# Fitting a minibinder to phosphopantetheine adenylyltransferase

The surface in question on bacterial phosphopantetheine adenylyltransferase is an exposed β-strand flanked by helices and loops. A 67-residue minibinder covers it, pairing its own strand with the target's and laying a helix on either side. All structures here are computed, and every change in binding reflects how a structure prediction model rates the interface, with nothing measured.

Target sequence: MKVLFPGSFDPFTEGHSNIVCRALRLFDSVVVAVGENSDKDCLFPASEREEQISRRYAGEPRVSVVRYSDMTVDCCRRNGCGAIVRGVRNARDLEYEQTVAAVNHRLAPEIDTLLFPADPALRDVSSTLERERLLHAANPGR

Starting binder: GDEDMSERQVLVVSGPDRPYLVKESKLPELMRALKRGEPLPEGAFEFDEAVREFKEILEEYARRARQ

A model of the two together, with the target as the first chain:
């Protein structure tokens, strides 16, 4: 079975790579789907985010990277994915992901959502912290 | 590594009212059963308890991360 891992990935973090690794132990392949609809709120355009992730997985043929701007379930169907994979860090994430999963299941009853608890060792490595690091590096003292 | 991550639980949302809590290592078996409409594997699944139990797991992980 193929699974979809959708997100903004701004940037793609060690927490995200851990989820991909766990999904690859269980399923045949992972499609990492970079959402274009959030570009206004992102540090980088979706094309750059996609490129960075593609380079990371260049040696792993079971991972493919796509961009999408329609509904997540349409992206699943287009890519032959039978499930959506998401990481969850806390109760707030859980509440949000349950709401999204219910909507997605209503739109596509054949597509289930799999909520993986984030690795506690990687919880401090967030897109927010990494974005601040990148902004500092882009404007170095020298 | 060979970390025993098979004990981690995954929450599966397979319908508006049918969440399942399953060991990560058992997820492929559950997904096959759901896709085929077969009886679910024994010992892992309570509808109302699944979400509550998963929430407790996440809260425990949050406590560990603060230490």
């Amino acid at each position: 079975m193929k699974v979809l891992f959708p997100g903004s990935f701004d940037p793609f973090t060690e927490g995200h790579s851990n989820i991909v690794c766990r999904a690859l132990r269980l399923f045949d392949s992972v499609v990492v789907a970079v959402g274009e609809n959030s570009d206004k709120d992102c540090l980088f355009p979706a094309s750059e985010r996609e490129e960075q992730i593609s380079r990371r997985y260049a040696g792993e043929p079971r991972v493919s990277v796509v961009r999408y701007s329609d509904m997540t379930v349409d992206c699943c169907r287009r890519n032959g994915c039978g499930a959506i994979v998401r990481g969850v860090r806390n109760a707030r994430d859980l509440e949000y992901e349950q709401t999204v999963a219910a909507v997605n299941h209503r739109l596509a009853p054949e597509i289930d959502t799999l909520l993986f608890p984030a690795d506690p060792a990687l919880r401090d490595v967030s897109s927010t912290l990494e974005r601040e690091r990148l902004l500092h590096a882009a404007n170095p003292g020298r | 590594g060979d970390e025993d991550m098979s004990e981690r639980q995954v929450l599966v949302v397979s319908g508006p009212d049918r969440p399942y809590l399953v060991k990560e290592s058992k997820l492929p078996e559950l997904m096959r059963a759901l896709k085929r409409g077969e009886p679910l594997p024994e010992g892992a699944f309570e509808f109302d308890e699944a979400v509550r139990e998963f929430k407790e797991i996440l809260e425990e992980y949050a406590r560990r991360a603060r230490q």

Each candidate makes one or two replacements in the working design, the best binder so far, and is compared with it.

## 1. L11E

Binder Leu11 forms a backbone hydrogen bond with target Leu115 and also rests against that residue. Glutamate here is computed to be strongly unfavorable, and the model cannot place the binder with confidence. A charge probably suits this greasy stretch of paired strands poorly.

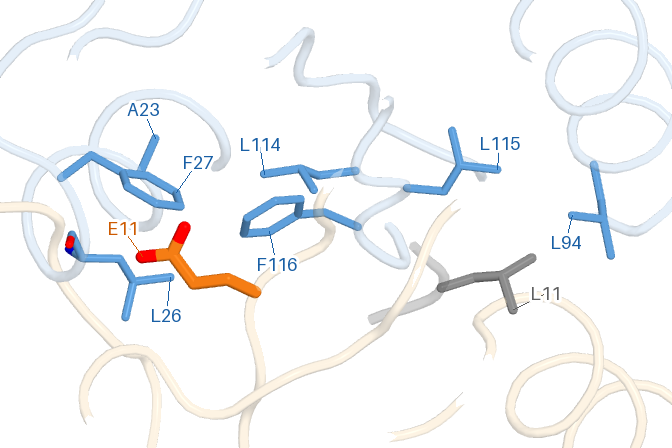
L11E overlaid on the earlier pose near target Leu94, Leu114, Leu115 and Phe116, with the old side chain gray, the new one orange and target residues blue. Each close-up shows one of several predicted models, with close polar atoms joined by dashes; the text follows the consensus of the predictions, so the two can differ.

## 2. L58H and A62L

On the binder's second helix, Leu58 nestles against target Val88, Asn90, Leu94 and Pro117, while Ala62 grazes Arg123. The pair underperforms in silico. His58 hydrogen-bonds to the backbone of Arg89 and Asn90 but leaves Leu94 and Pro117, and Leu62 reaches Arg123. Lost hydrophobic contact may outweigh these gains, though the two effects are entangled.

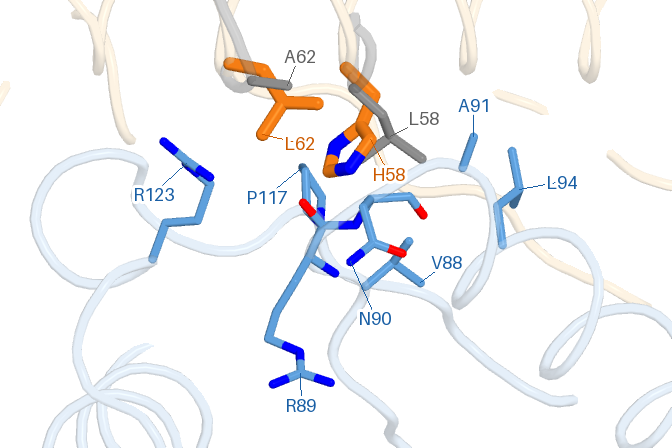
L58H and A62L with target Val88, Arg89, Asn90, Leu94, Pro117 and Arg123.

## 3. L11I and Y61W

Binder Leu11 lies against target Leu115, and Tyr61 against Pro117 and Pro120. With both replaced, computed binding goes down. Ile11 adds target Leu94 and Trp61 adds Ala118 and Asp119, but other contacts slip, including binder Phe54's with Leu115. Either replacement could be responsible.

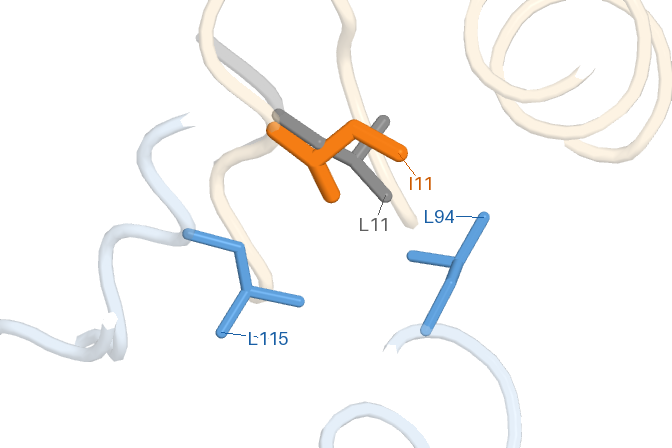
L11I beside target Leu94 and Leu115.

## 4. M5A and A62E

Binder Met5, in the opening loop, only brushes target Arg25, and Ala62 does the same to Arg123. The calculation favors this pair, which enters the working design. Ala5 remains peripheral, and Glu62 lightly touches target Asn90 and Arg123. An acid near arginine could help, but no salt bridge appears and neither replacement can be credited alone.

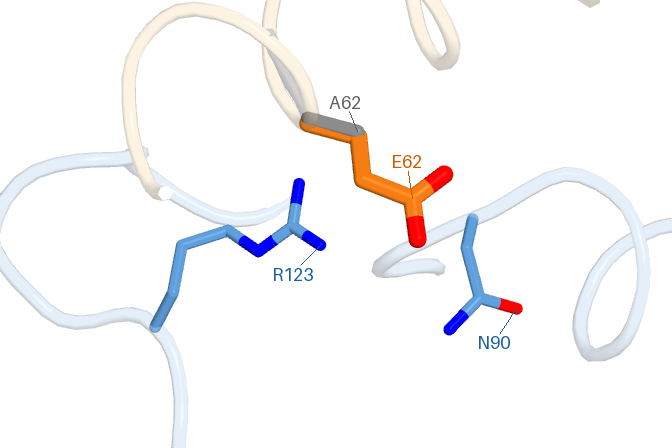
A62E near target Asn90 and Arg123.

## 5. L11I

This time the binder's Leu11, partner of target Leu115, changes alone. Isoleucine is disfavored by the calculation. It keeps the backbone bond and gains target Leu94, yet binder Phe54 loses Leu115 and Val51 loses Gln98. Branching close to the backbone may nudge the neighboring helix.

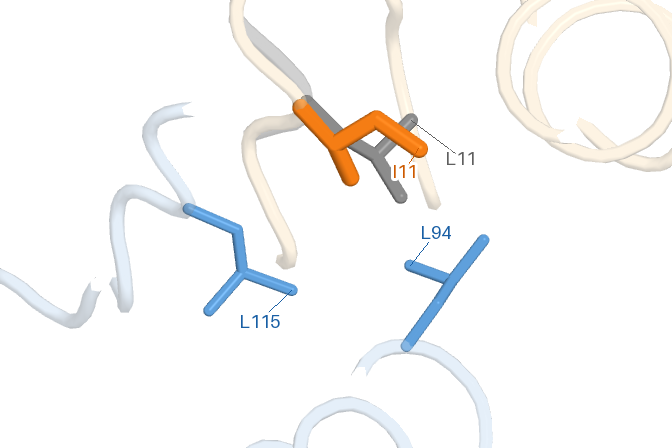
L11I with target Leu94 and Leu115.

## 6. L58Q

Glutamine replaces binder Leu58 in the patch formed by target Val88, Asn90, Leu94 and Pro117. The candidate underperforms in silico. Gln58 finds no lasting partner, and binder Met31, Val51 and Phe54 each lose a contact. A polar amide seems a poor substitute on this mostly nonpolar patch.

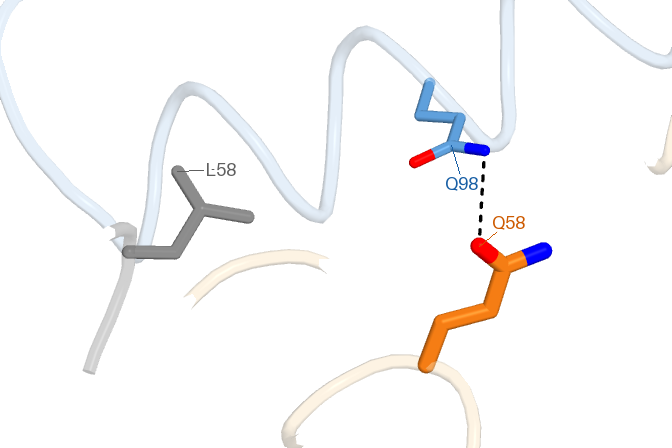
L58Q, with the old binder superimposed on the new pose and target Gln98 drawn.

## 7. V13F and L58Y

Binder Val13 touches target Ala101 and Leu115 and bonds to Thr113 through the backbone, while Leu58 occupies the patch by Leu94. Making both aromatic is computed to be unfavorable. Phe13 adds target Gln98, but Tyr58 trades Val88, Leu94 and Pro117 for backbone bonds to Arg89 and Asn90. Binder Ser14 also loses its bond to His105. Either ring may be too bulky.

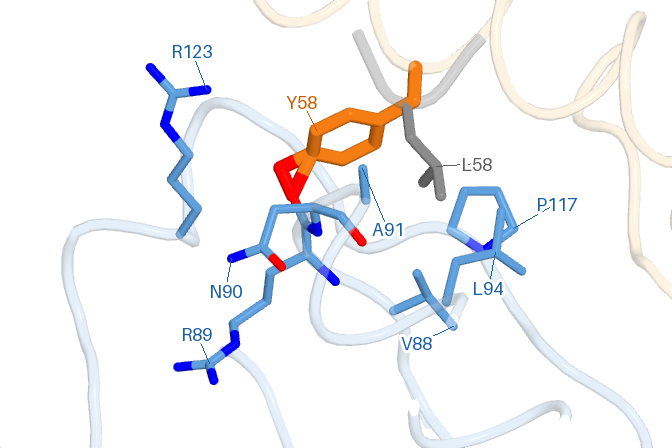
L58Y among target Val88, Arg89, Asn90, Leu94 and Pro117.

## 8. L58A

Alanine trims binder Leu58, which spans target Val88, Asn90, Leu94 and Pro117, to a methyl group. Computed binding goes down sharply. Ala58 touches only Asn90, suggesting that leucine's reach into the hydrophobic patch matters a great deal.

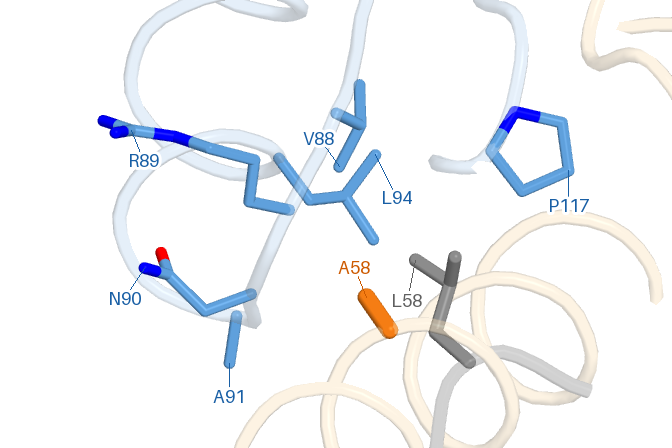
L58A facing target Val88, Asn90, Leu94 and Pro117.

## 9. K35F

Lys35, on the binder's first helix, forms a salt bridge with target Asp112 and hydrogen bonds to the backbone of Gly82 and Glu110. The calculation disfavors phenylalanine here. The ring makes no stable contact, so the likely cost is polar bonding surrendered for nothing.

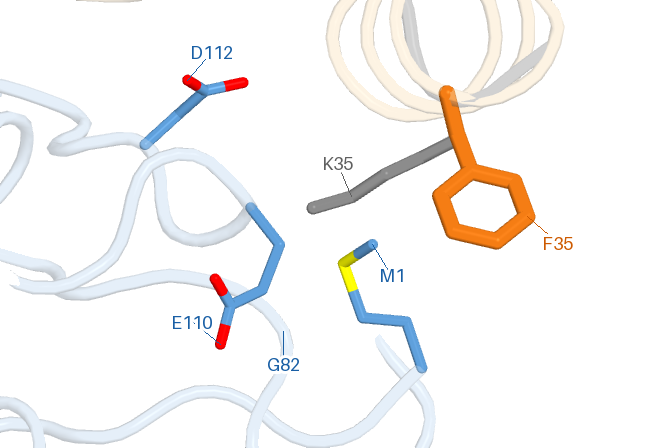
K35F near target Met1, Gly82, Glu110 and Asp112.

## 10. L58P

Binder Leu58, seated against target Val88, Asn90, Leu94 and Pro117, becomes proline. This is computed to be unfavorable. Pro58 has no persistent target contact, and because proline lacks a backbone NH, it may also distort the helix.

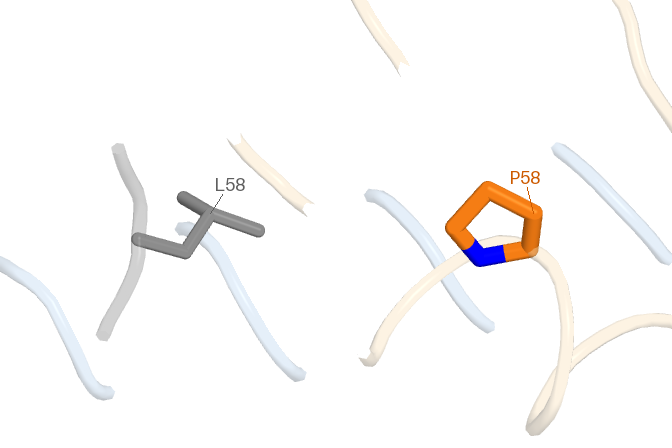
L58P with the old binder overlaid on the new pose, and no target residue near enough to draw.

## 11. G15S

Gly15 ends the binder's strand, just skimming target His105. With serine, computed binding goes down. Ser15 touches His105 just as faintly, so contacts offer no explanation. Glycine's backbone freedom may be useful here.

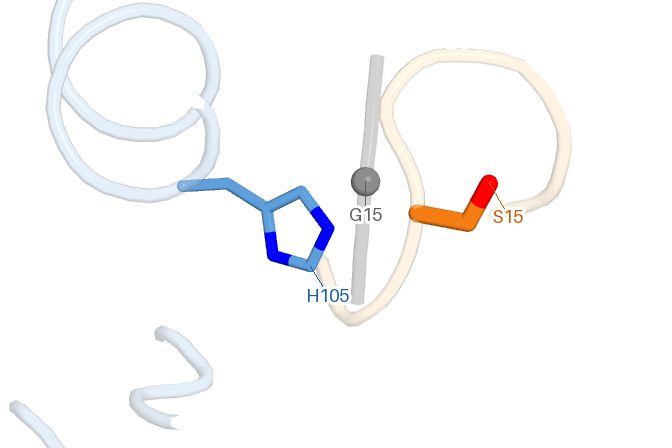
G15S beside target His105.

## 12. F54W

Phe54, on the binder's second helix, sits among target Val88, Leu94, Leu115 and Pro117. Tryptophan underperforms in silico by a wide margin. It keeps all four partners and adds Phe116, so missing contacts are not the cause. The larger ring may crowd a site that phenylalanine already fills.

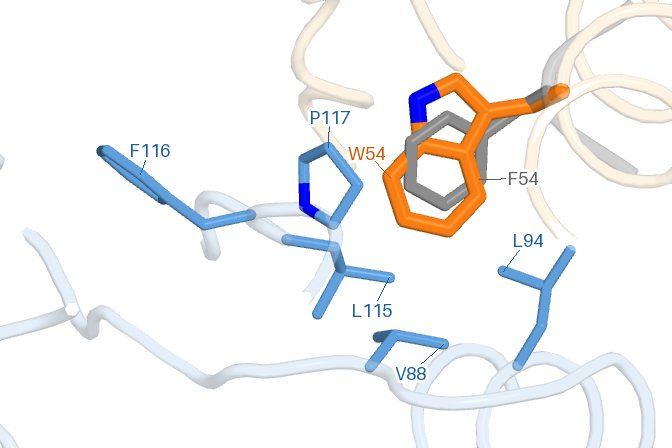
F54W among target Val88, Leu94, Leu115, Phe116 and Pro117.

## 13. V10R and L58F

Binder Val10 rests on target Leu114 and Phe116, and Leu58 on the patch around Val88 and Leu94. The calculation strongly disfavors the pair and yields no reliable binding arrangement. A long, charged arginine on a hydrophobic face is a plausible cause, but Phe58 may contribute too.

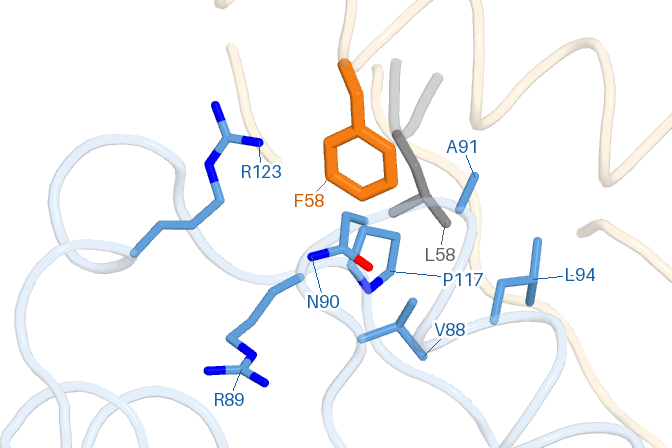
L58F with target Val88, Asn90, Leu94 and Pro117.

## 14. P16N

Pro16, in the loop after the binder's strand, makes glancing contact with target Ala102. Asparagine is computed to be unfavorable. Asn16 grazes target His105 instead, and the backbone bond to His105 passes from binder Ser14 to Gly15. Proline may help hold this loop in shape.

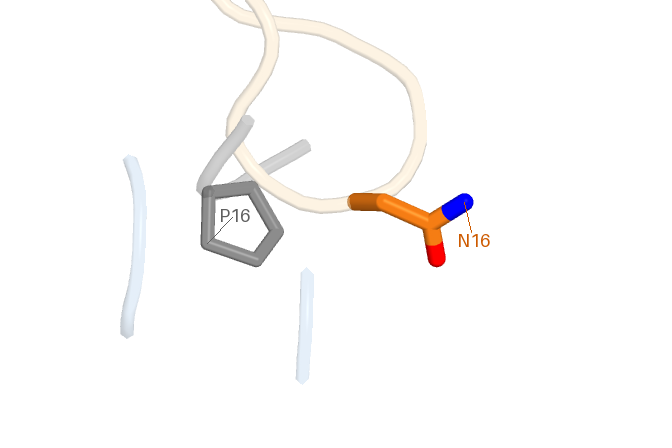
P16N with the old binder superimposed on the new pose, and no target residue within drawing range.

## 15. G15L

Leucine replaces binder Gly15, which only skims target His105. The candidate underperforms in silico. Leu15 does settle against His105, but since serine also lowers computed binding, backbone shape may matter more here than added contact.

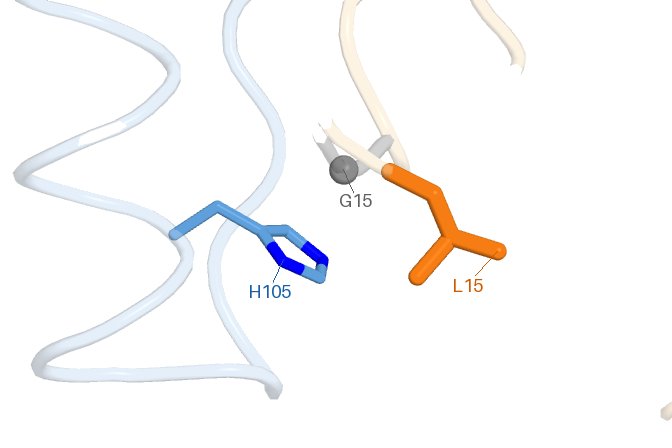
G15L next to target His105.

## 16. L58H

Histidine alone now replaces binder Leu58 against target Val88, Asn90, Leu94 and Pro117. Computed binding goes down. His58 again bonds to the backbone of Arg89 and Asn90, here leaving Val88, Leu94 and Pro117. Those hydrogen bonds apparently cannot repay the lost hydrophobic fit.

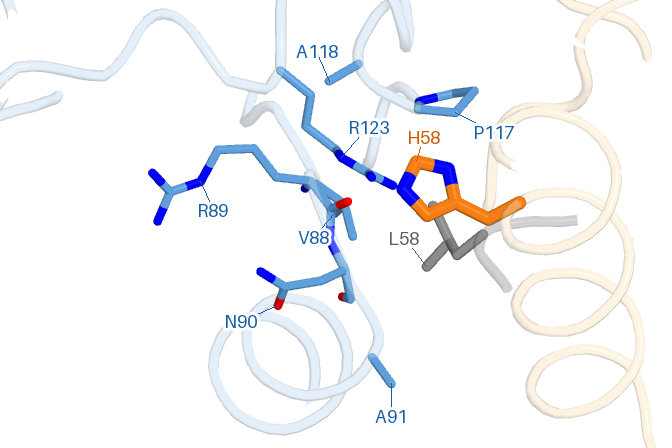
L58H near target Val88, Arg89, Asn90 and Pro117.

## 17. V13A and A65F

Binder Val13 contacts target Ala101 and Leu115, while Ala65 lies loosely beside Pro120 and Arg123. The combination is disfavored by the calculation. Ala13 retains only its backbone bond to Thr113, and Phe65 leans on Pro120. A gap beside the strand could explain this, although neither replacement is tested alone.

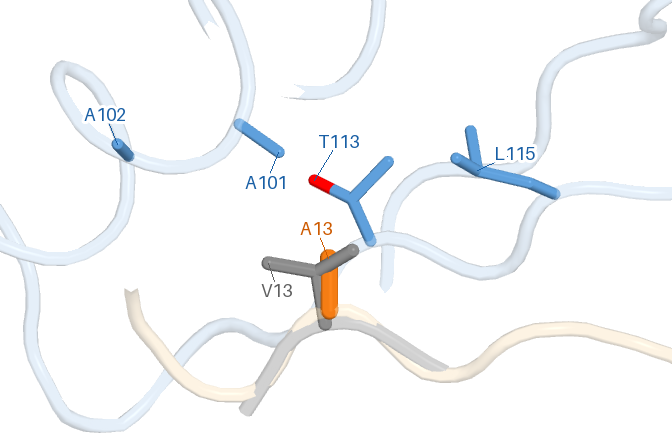
V13A with target Ala101, Ala102, Thr113 and Leu115.

## 18. V13I

Isoleucine adds one carbon to binder Val13, which touches target Ala101 and Leu115 and pairs with Thr113. It outperforms valine in silico and joins the working design. Ile13 keeps those contacts and reaches target Gln98, which binder Val51 releases. It probably fills the space better while preserving a strand-friendly branched shape.

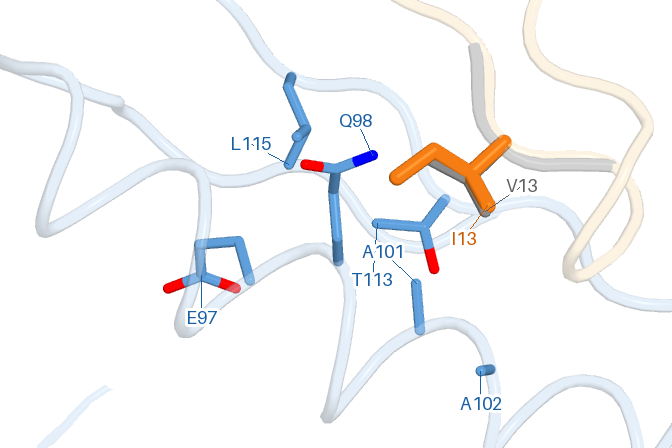
V13I among target Gln98, Ala101, Thr113 and Leu115.

## 19. S14D

Binder Ser14 hydrogen-bonds to target Asp112 and, through its backbone, to His105. Aspartate is computed to be favorable and is carried forward. Asp14 keeps the His105 bond and sits against Asp112. Two neighboring acids would ordinarily repel, so the contacts do not explain the gain.

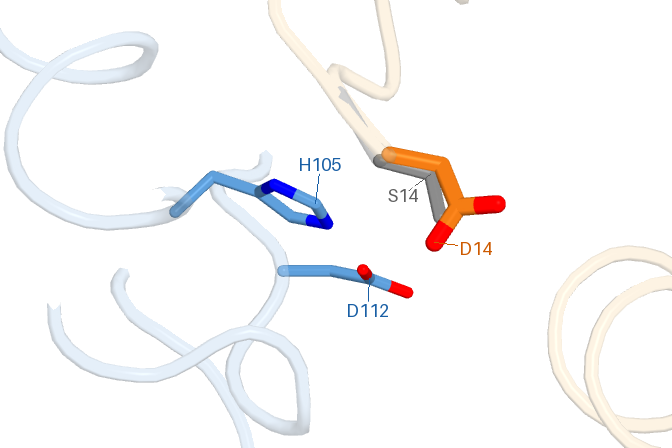
S14D with target His105 and Asp112.

## What this target wants

The best design carries M5A, A62E, V13I and S14D. It far outperforms the starting binder in silico, and its interface is confidently predicted.

Final binder: GDEDASERQVLVIDGPDRPYLVKESKLPELMRALKRGEPLPEGAFEFDEAVREFKEILEEYERRARQ

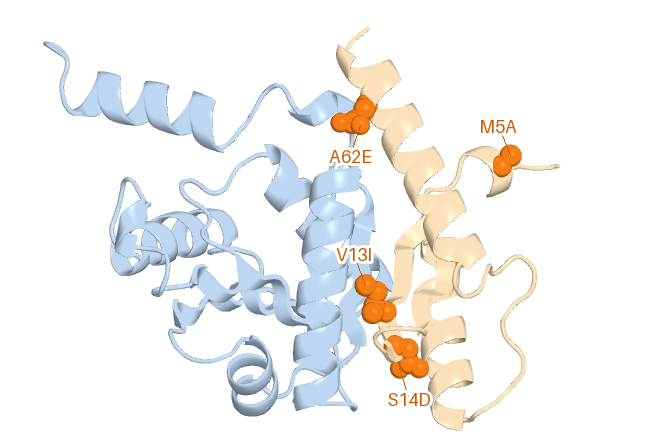
The whole final complex, with the target pale blue, the binder pale orange and side chains that differ from the start as orange spheres.

The predictions favor a hydrophobic strand paired with target Thr113 and Leu115: valine at binder position 10, leucine at 11 and isoleucine at 13. Beyond it they prefer Asp14, for unclear reasons, then Gly15 and Pro16.

On the binder's second helix, they favor Phe54 and Leu58 against target Val88, Leu94 and Pro117, and no candidate replacing either matches the working design. Tyr61 covers target Pro117 and Pro120, while Glu62 is supported only in combination with Ala5.

On the other flank, binder Leu27 and Met31 cover target Phe27 and Leu114, and Arg8 and Glu24 form salt bridges with Asp119 and Arg22, all untested by replacement. Lysine is favored over phenylalanine at binder position 35, though its contacts do not persist in the final model.

The calculations argue against charge in the strand's hydrophobic middle, extra bulk at position 54, and small, polar or helix-breaking residues at 58. Added contacts alone are a poor guide: this surface appears to reward side chains that fill the available space without displacing their neighbors.